# Residue replacements in an antibody Fv designed against a Caulobacter LuxR-family regulator

Target, a LuxR-family transcriptional regulator from Caulobacter (possibly a single domain): MTTRVLTPRLREVLILASDGLTAIQIGDALGLSYRTVNQYLSDAYKRLGARNRTQAVTIAVQRGEIPLARAAAE

Starting Fv: VH: QVQLVQSGAEVKKPGSSVKVSCKASGYSFIRANIHWVRQAPGQGLEWMGVIIPIIDRIDYNQRFKGRVTITADESTSTAYMELSSLRSEDTAVYYCARNDIFHPSLDYWGQGTLVTVSS VL: DIVMTQTPLSLSVTPGQPASISCRSSRSIDLDDGGRILHWYLQKPGQSPQLLIYKISNRAIGVPDRFSGSGSGTDFTLKISRVEAEDVGVYYCSQYDDGQYTFGQGTKLEIK

Binder residues carry the prefix H: (heavy chain) or L: (light chain), and unprefixed residues belong to the target. Numbering is sequential along each chain and follows no antibody scheme. All structures and outcomes are computed predictions, not measurements, and may not reflect real binding.

The site is largely helical. In the starting model, H:Ile55 of CDR-H2 lies against Glu12, Ile15 and Leu16, while H:Arg57 forms a salt bridge with Glu12. CDR-H3 covers Gly20, Leu21, Gln25 and Asp28, and CDR-H1 reaches Arg70. The light chain meets Asp28 and the stretch from Gly31 to Tyr34. Each mutant is built on, and compared with, the running best, initially the starting Fv.

## H:p.Ile55Arg and L:p.Asp98Tyr

Under these replacements, predicted binding to the target is far worse. In the starting Fv, H:Ile55 rests on Glu12, Ile15 and Leu16, and L:Asp98 of CDR-L3 shares a backbone hydrogen bond with Gly31. The mutant cannot be placed reliably, so its contacts are unknown. A charged arginine plausibly suits the nonpolar Ile15 and Leu16 poorly, although the tyrosine may also contribute. The starting Fv is retained.

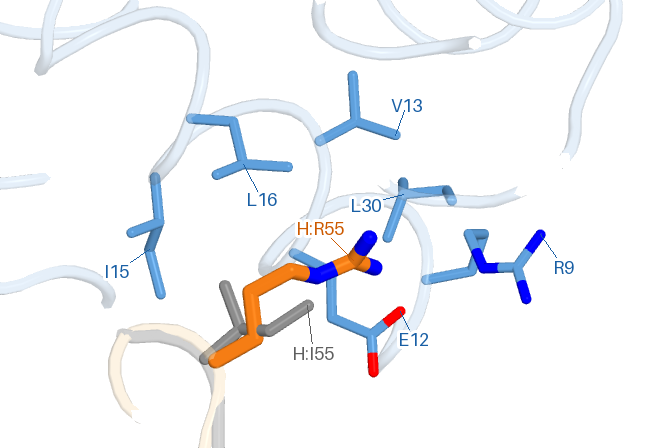
H:p.Ile55Arg overlaid on the earlier pose near Glu12, Ile15 and Leu16, with the old side chain gray, the new one orange and target residues blue. Dashes in these pictures mark polar contacts in a single prediction; only those that persist from model to model count as bonds in the text.

## L:p.Ile37Leu and L:p.Tyr96His

Assessed against the target, this mutant is predicted to bind more strongly than the running best. In CDR-L1, L:Leu37 keeps the isoleucine's contact with Asp28 and adds Gly31. In CDR-L3, where tyrosine lay against Asp28 and Gly31, L:His96 hydrogen-bonds to the Asp28 backbone and contacts Leu30 and Gly31. Elsewhere, L:Asp98 gains Leu32 and a salt bridge with Arg9, H:Ile54 reaches Asp19, and H:Phe102 loses its backbone bond to Gln25. The light chain may be seated more closely, though neither replacement is isolated. Both are carried forward.

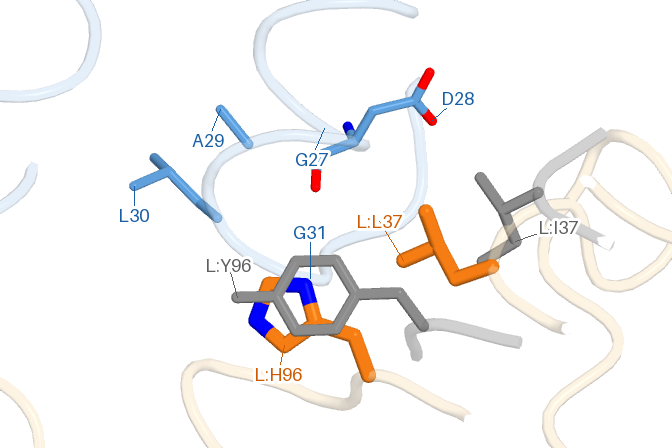
L:p.Ile37Leu and L:p.Tyr96His beside target residues Gly27 to Gly31.

## H:p.Ile55Lys and L:p.Leu37Ile

The predicted effect of this pair on binding is strongly negative. No dependable pose emerges to show what becomes of the H:Ile55 contacts with Glu12, Ile15 and Leu16, or those of L:Leu37 with Asp28 and Gly31. Because the starting Fv docks with L:Ile37, suspicion falls mainly on the lysine, which again brings charge to a largely nonpolar patch. Neither replacement is kept.

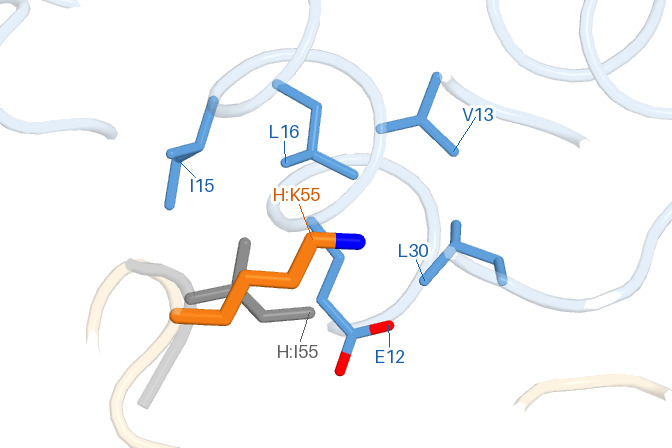
H:p.Ile55Lys overlaid on the earlier pose near Glu12, Ile15 and Leu16.

## L:p.Arg36Asn and L:p.Leu37Ala

The modelled interaction between the target and this mutant suffers greatly. In CDR-L1, L:Arg36 forms a salt bridge with Asp28 and a hydrogen bond to the Leu32 backbone, whereas asparagine only grazes Asp28. L:Ala37 gives up the leucine's packing against Asp28 and Gly31. Although L:Asp33 gains contact with Tyr34, CDR-L3 loses interactions with Leu30, Gly31 and Leu32, suggesting that the shorter side chains also loosen the neighbouring loop. The running best stands.

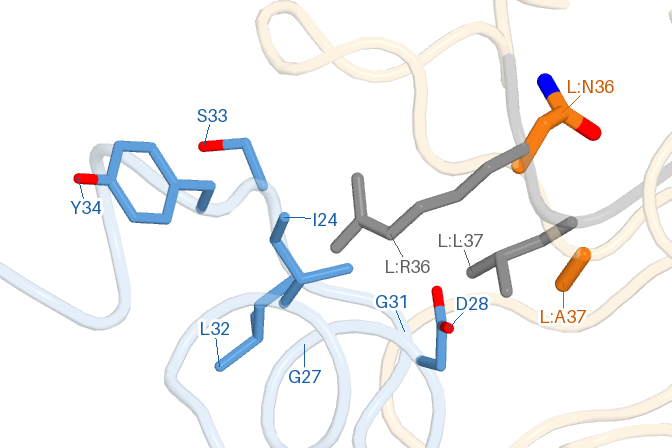
L:p.Arg36Asn and L:p.Leu37Ala with Asp28, Gly31 and Leu32.

## H:p.Arg31Ser and H:p.Pro53Asn

Computed binding strength for this mutant seems far lower than for the running best. Beforehand, H:Arg31 of CDR-H1 contacts Ala71, and H:Pro53 of CDR-H2 just brushes Arg70. Afterwards, the placement of the Fv is uncertain. Such sparse contacts do not explain so large a loss, though proline may help to shape the loop bearing H:Ile55. Both replacements are discarded.

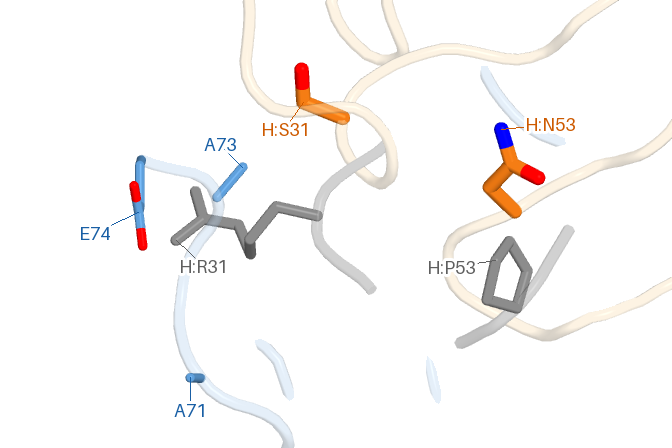
H:p.Arg31Ser and H:p.Pro53Asn with target residues Ala71, Ala73 and Glu74.

## H:p.Asn33Gln and H:p.Phe102Trp

In essence, these replacements boost predicted binding. H:Asn33 of CDR-H1 has no consistent target contact, but glutamine, one methylene longer, hydrogen-bonds to the Ala29 backbone. In CDR-H3, H:Trp102 extends the phenylalanine's contact with Leu21 to Gly20 and Gln25. H:Arg31 also gains a salt bridge with Asp19, and L:Asp33 packs against Tyr34. Greater reach and a broader ring could each contribute, and both replacements enter the running best.

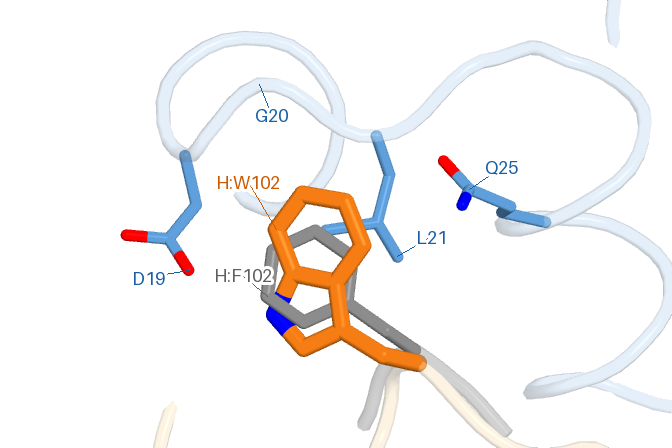
H:p.Phe102Trp with Asp19, Gly20, Leu21 and Gln25.

## H:p.Arg57His and H:p.Trp102Tyr

Under this pair, predicted binding is essentially unaffected. H:Arg57 pairs with Glu12 but sits near the like-charged Arg9. Histidine instead packs against and hydrogen-bonds to Glu12, without that likely repulsion. H:Tyr102 keeps Leu21 and exchanges the Gly20 and Gln25 contacts for hydrogen bonds to the side chain and backbone of Asp19. Gains and losses may cancel, and the running best is unchanged.

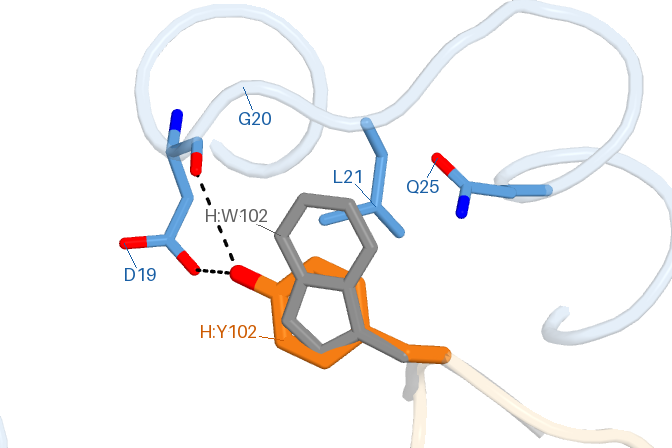
H:p.Trp102Tyr with Asp19, Gly20, Leu21 and Gln25.

## L:p.Leu31Ala and L:p.His96Tyr

This mutant is expected to bind the target less strongly than the running best. L:Ala31 in CDR-L1 loses the leucine's contact with Ser33. L:Tyr96 keeps the histidine's contacts with Leu30 and Gly31 and adds a hydrogen bond to the Ala29 backbone. The cost may lie nearby: hydrogen bonds from L:Asp32 to Ser33 and from L:Asp33 to the Tyr34 backbone disappear, as does L:Lys55 packing against Asp28. The pair is not adopted.

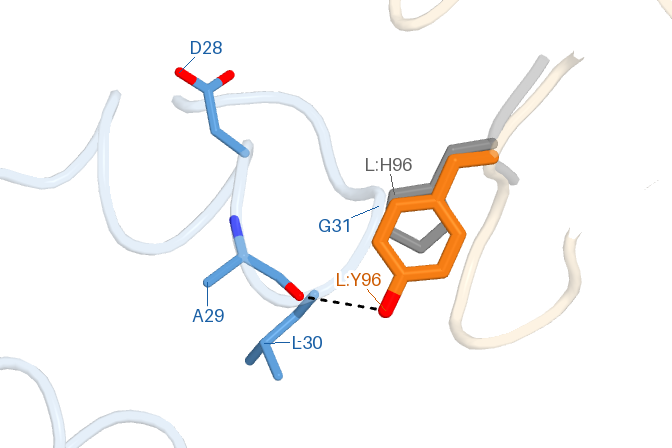
L:p.His96Tyr with Asp28, Ala29, Leu30 and Gly31.

## L:p.Asp33Trp and L:p.His96Tyr

The computed effect of these replacements on binding is negative. L:Asp33 touches Ser33 and Tyr34 and hydrogen-bonds to the Tyr34 backbone, whereas tryptophan finds no stable contact. L:Tyr96 bonds to the Ala29 backbone and retains Leu30, but not Gly31. H:Ile101 gains Ala29, yet L:Leu31 and L:Asp32 lose interactions with Ser33, and L:Lys55 loses packing against Asp28. The bulky indole may unsettle CDR-L1. The running best is retained.

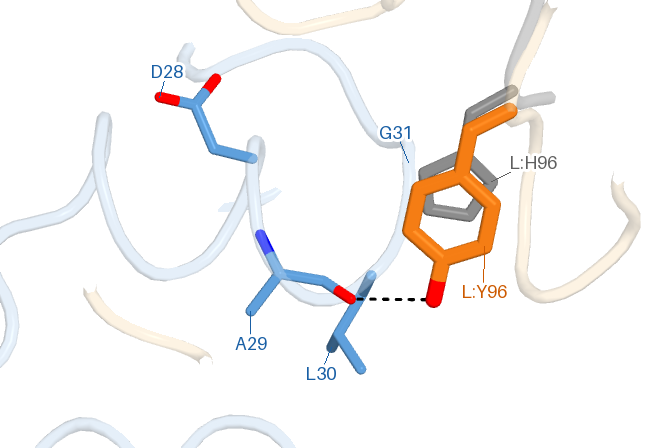
L:p.His96Tyr beside target residues Asp28 to Gly31.

## H:p.Ile55Thr and H:p.Arg57Asn

The predicted interaction between the target and this CDR-H2 mutant suffers severely. H:Thr55 still contacts Glu12, Ile15 and Leu16, and adds a hydrogen bond to Glu12 and a backbone bond to Arg11. H:Asn57 exchanges the Glu12 salt bridge for packing and a hydrogen bond. The contacts alone do not explain the drop. Possibly the new polar bonds cannot repay the loss of hydrophobic surface and charge pairing. Neither replacement is kept.

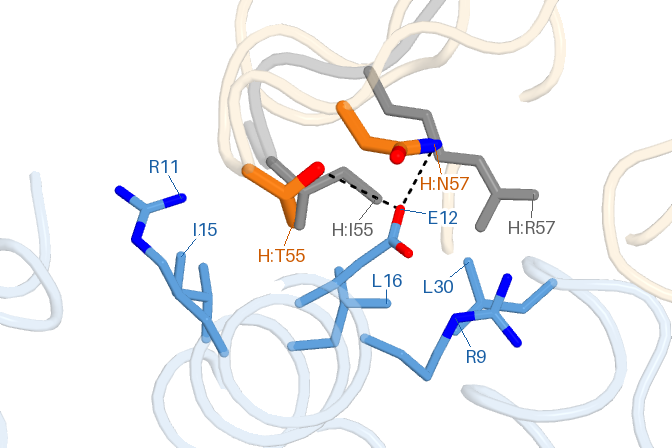
H:p.Ile55Thr and H:p.Arg57Asn with Arg11, Glu12, Ile15 and Leu16.

## H:p.Arg57Ile and L:p.Asp33His

Modelled binding strength for this mutant appears much lower than for the running best. H:Ile57 touches Glu12 but, unlike arginine, offers its carboxylate no polar partner. L:His33 keeps Ser33 while losing the aspartate's packing and hydrogen bond with Tyr34, and the bond from L:Asp32 to Ser33 also goes. Polar losses on either chain could be responsible. The mutant is set aside.

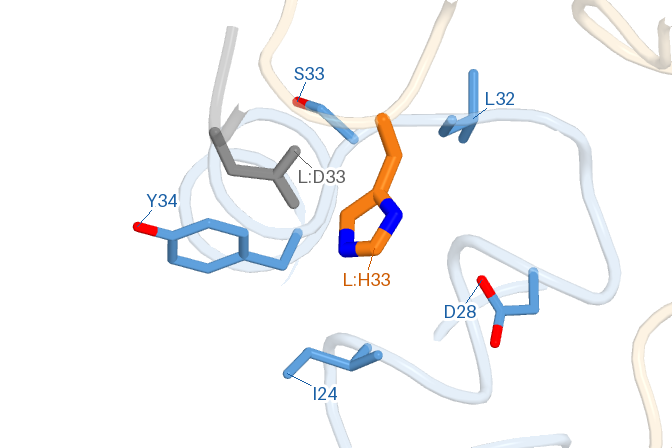
L:p.Asp33His near Leu32, Ser33 and Tyr34, with the earlier binder overlaid on the new pose.

## L:p.His96Tyr and L:p.Gly99Thr

What this CDR-L3 pair does, in the prediction, is boost binding. L:Tyr96 keeps Leu30 and Gly31, and both packs against Ala29 and hydrogen-bonds to its backbone. L:Thr99 preserves the glycine's backbone bond with Leu30 and adds packing there. L:Asp98 gains its own backbone bond with Leu30, although L:Asp33 loses its Ser33 contact and Tyr34 hydrogen bond. Since the same tyrosine appears in two mutants that fare worse, the threonine or the combination probably supplies the benefit. Both are carried forward.

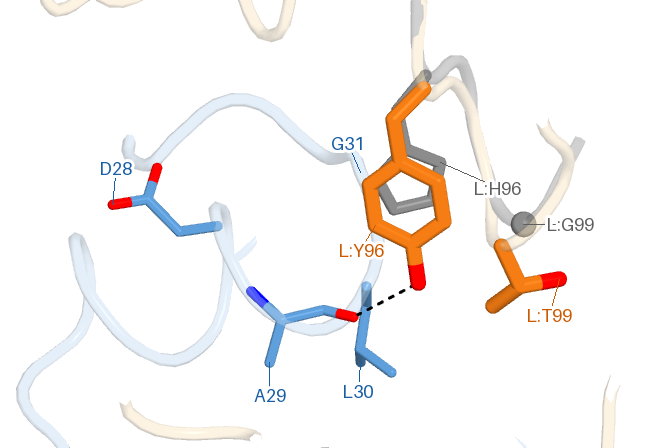
L:p.His96Tyr and L:p.Gly99Thr with Asp28, Ala29, Leu30 and Gly31.

## H:p.Arg57Tyr and L:p.Asp98Thr

Under these replacements, binding is predicted to be far worse. H:Tyr57 scarcely reaches Glu12, the arginine's salt-bridge partner. L:Thr98 maintains the backbone bonds with Leu30 and Gly31 but lacks the aspartate's salt bridge with Arg9 and its contact with Leu32. L:Asp32 also loses packing against Arg35. Removing the partners of both Arg9 and Glu12, neighbours on one helix, is a plausible cause. The running best stands.

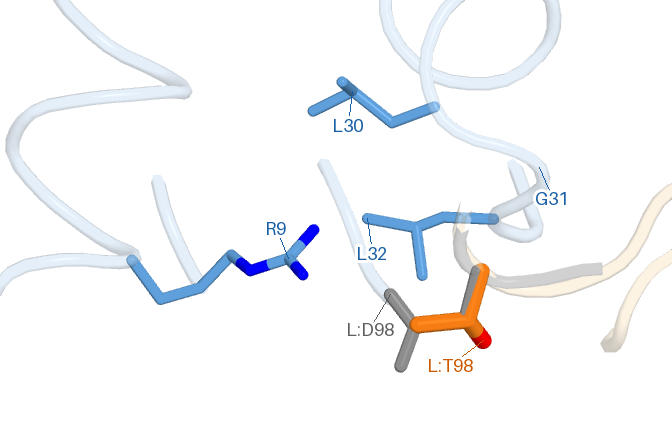
L:p.Asp98Thr with Arg9, Leu30, Gly31 and Leu32.

## L:p.Asp32Glu and L:p.Tyr96Arg

When modelled with the target, this mutant binds less strongly than the running best. L:Glu32 preserves the aspartate's salt bridge with Arg35 but leaves Ser33. L:Arg96 keeps Gly31 and the Ala29 backbone bond, yet loses the tyrosine's packing against Ala29 and Leu30. L:Asp98 and L:Thr99 also release Leu30, suggesting that a ring at L:96 supports this loop better than a flexible, charged side chain. Neither replacement is adopted.

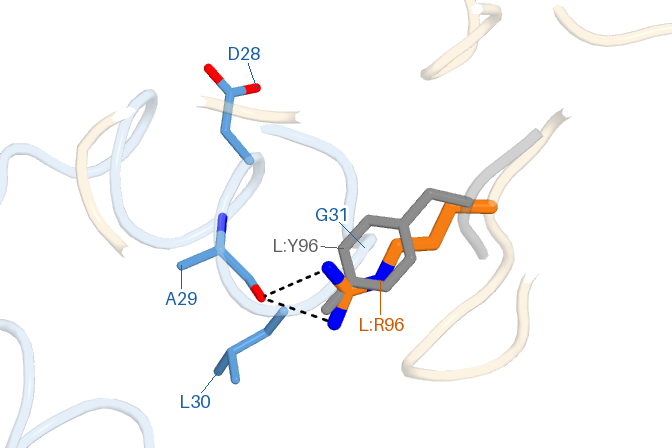
L:p.Tyr96Arg with Asp28, Ala29, Leu30 and Gly31.

## H:p.Arg31Val and L:p.Leu31Phe

The expected effect of this pair on binding is negative. In the running best, H:Arg31 forms a salt bridge with Asp19, contacts Ala72 and hydrogen-bonds to the Arg70 backbone. Valine touches only Ala71. L:Phe31 adds Leu32 to the leucine's Ser33 contact, while L:Asp32 loses packing against Arg35. Losing the arginine's length and charge probably outweighs the added aromatic contact, though the effects are not separated. The pair is discarded.

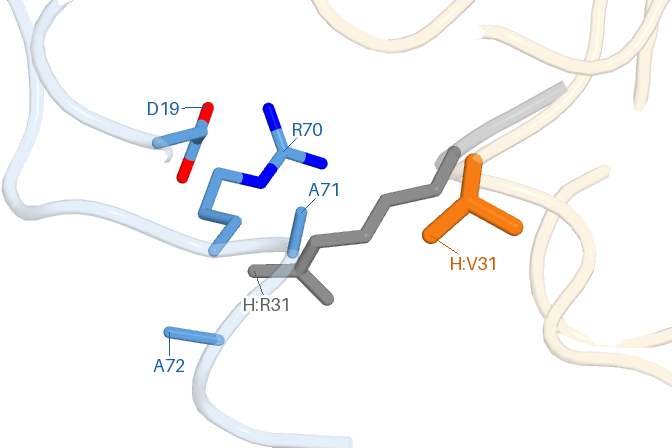
H:p.Arg31Val with Asp19, Arg70, Ala71 and Ala72.

## H:p.Ile30Glu and L:p.Asp32Trp

The computed interaction between the target and this mutant suffers. H:Ile30 of CDR-H1 rests against Arg70, which glutamate hardly touches despite its complementary charge. The framework residue H:Glu74 loses its salt bridge with Arg70, H:Arg31 leaves Ala72, and H:Ile54 shifts from Asp19 to Leu16. L:Trp32 still lies against Arg35, but without the aspartate's salt bridge or Ser33 contact. Either replacement could account for the decline, and neither is kept.

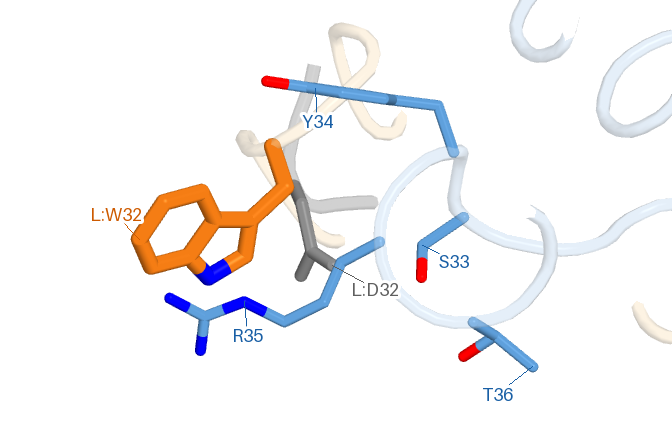
L:p.Asp32Trp with Ser33, Tyr34, Arg35 and Thr36.

## H:p.Ile30Gln and L:p.Asp33Trp

Predicted binding strength for this mutant seems lower than for the running best. L:Asp33 has no persistent contact in this background, and tryptophan gains one with Tyr34. H:Gln30, however, only skims Arg70, while H:Arg31 again leaves Ala72 and H:Ile54 reaches Leu16. The resemblance to the glutamate mutant suggests that nonpolar packing against Arg70 is useful at H:30. The running best is unchanged.

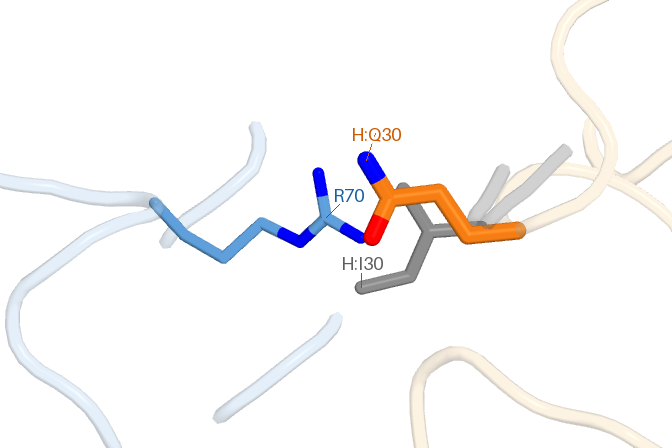
H:p.Ile30Gln beside Arg70.

## L:p.Leu31Gly and L:p.Asp32Gln

Essentially, these replacements leave predicted binding as it was. L:Leu31 and L:Asp32 both lie against Ser33, which glycine and glutamine merely graze. The packing and salt bridge with Arg35 vanish, as does the H:Arg31 contact with Ala72. These losses do not explain a neutral outcome, and suggest that the contacts contribute little in this background. The mutant is not carried forward.

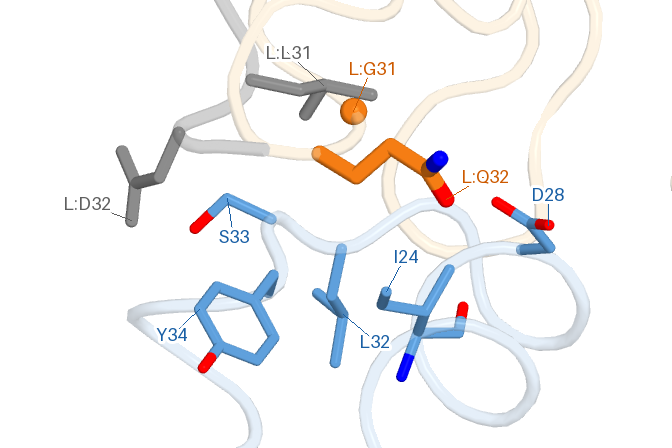
L:p.Leu31Gly and L:p.Asp32Gln near Leu32, Ser33 and Tyr34, with the earlier binder overlaid on the new pose.

## Final design and target preferences

The overall best design carries H:p.Asn33Gln, H:p.Phe102Trp, L:p.Ile37Leu and L:p.Gly99Thr, with L:96 restored to its original tyrosine. It is predicted to bind far better than the starting Fv, and its interface is modelled with confidence.

Final Fv: VH: QVQLVQSGAEVKKPGSSVKVSCKASGYSFIRAQIHWVRQAPGQGLEWMGVIIPIIDRIDYNQRFKGRVTITADESTSTAYMELSSLRSEDTAVYYCARNDIWHPSLDYWGQGTLVTVSS VL: DIVMTQTPLSLSVTPGQPASISCRSSRSIDLDDGGRLLHWYLQKPGQSPQLLIYKISNRAIGVPDRFSGSGSGTDFTLKISRVEAEDVGVYYCSQYDDTQYTFGQGTKLEIK

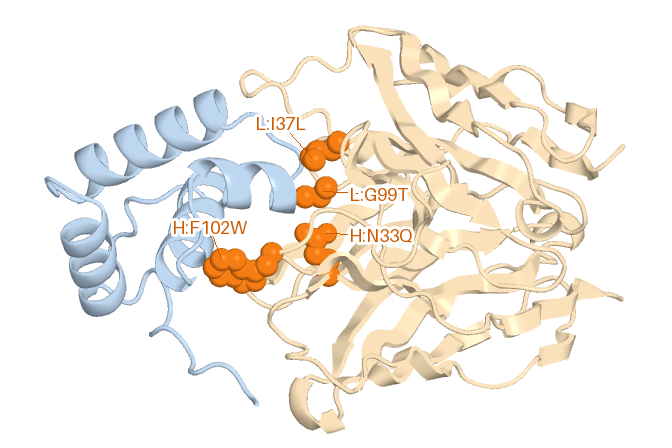
The whole final complex, with the target pale blue, the binder pale orange and side chains that differ from the start as orange spheres.

Because every mutant carries two replacements, preferences at single positions are inferences. On the heavy chain, the predictions favor nonpolar side chains at H:55, against Ile15 and Leu16, and at H:30, against Arg70. They also favor arginine at H:31 for Asp19, glutamine at H:33 for the Ala29 backbone, and a large aromatic at H:102 over Leu21. Arginine at H:57 complements Glu12, although histidine is tolerated together with H:Tyr102.

On the light chain, the predictions favor a close fit around Asp28 to Leu32, with L:Arg36 retained beside L:Leu37, a ring at L:96, threonine at L:99 against Leu30, and aspartate at L:98 facing Arg9. The contacts of L:31 and L:32 with Ser33 and Arg35 appear more dispensable.

The predictions disfavor charged or polar residues at H:55 and H:30, shortening L:36 and L:37 together, replacing H:Arg31 along with H:Pro53, and removing the salt bridges to both Arg9 and Glu12. Asparagine, isoleucine or tyrosine at H:57, arginine at L:96, and tryptophan at L:32 or L:33 likewise occur only in mutants with weaker predicted binding.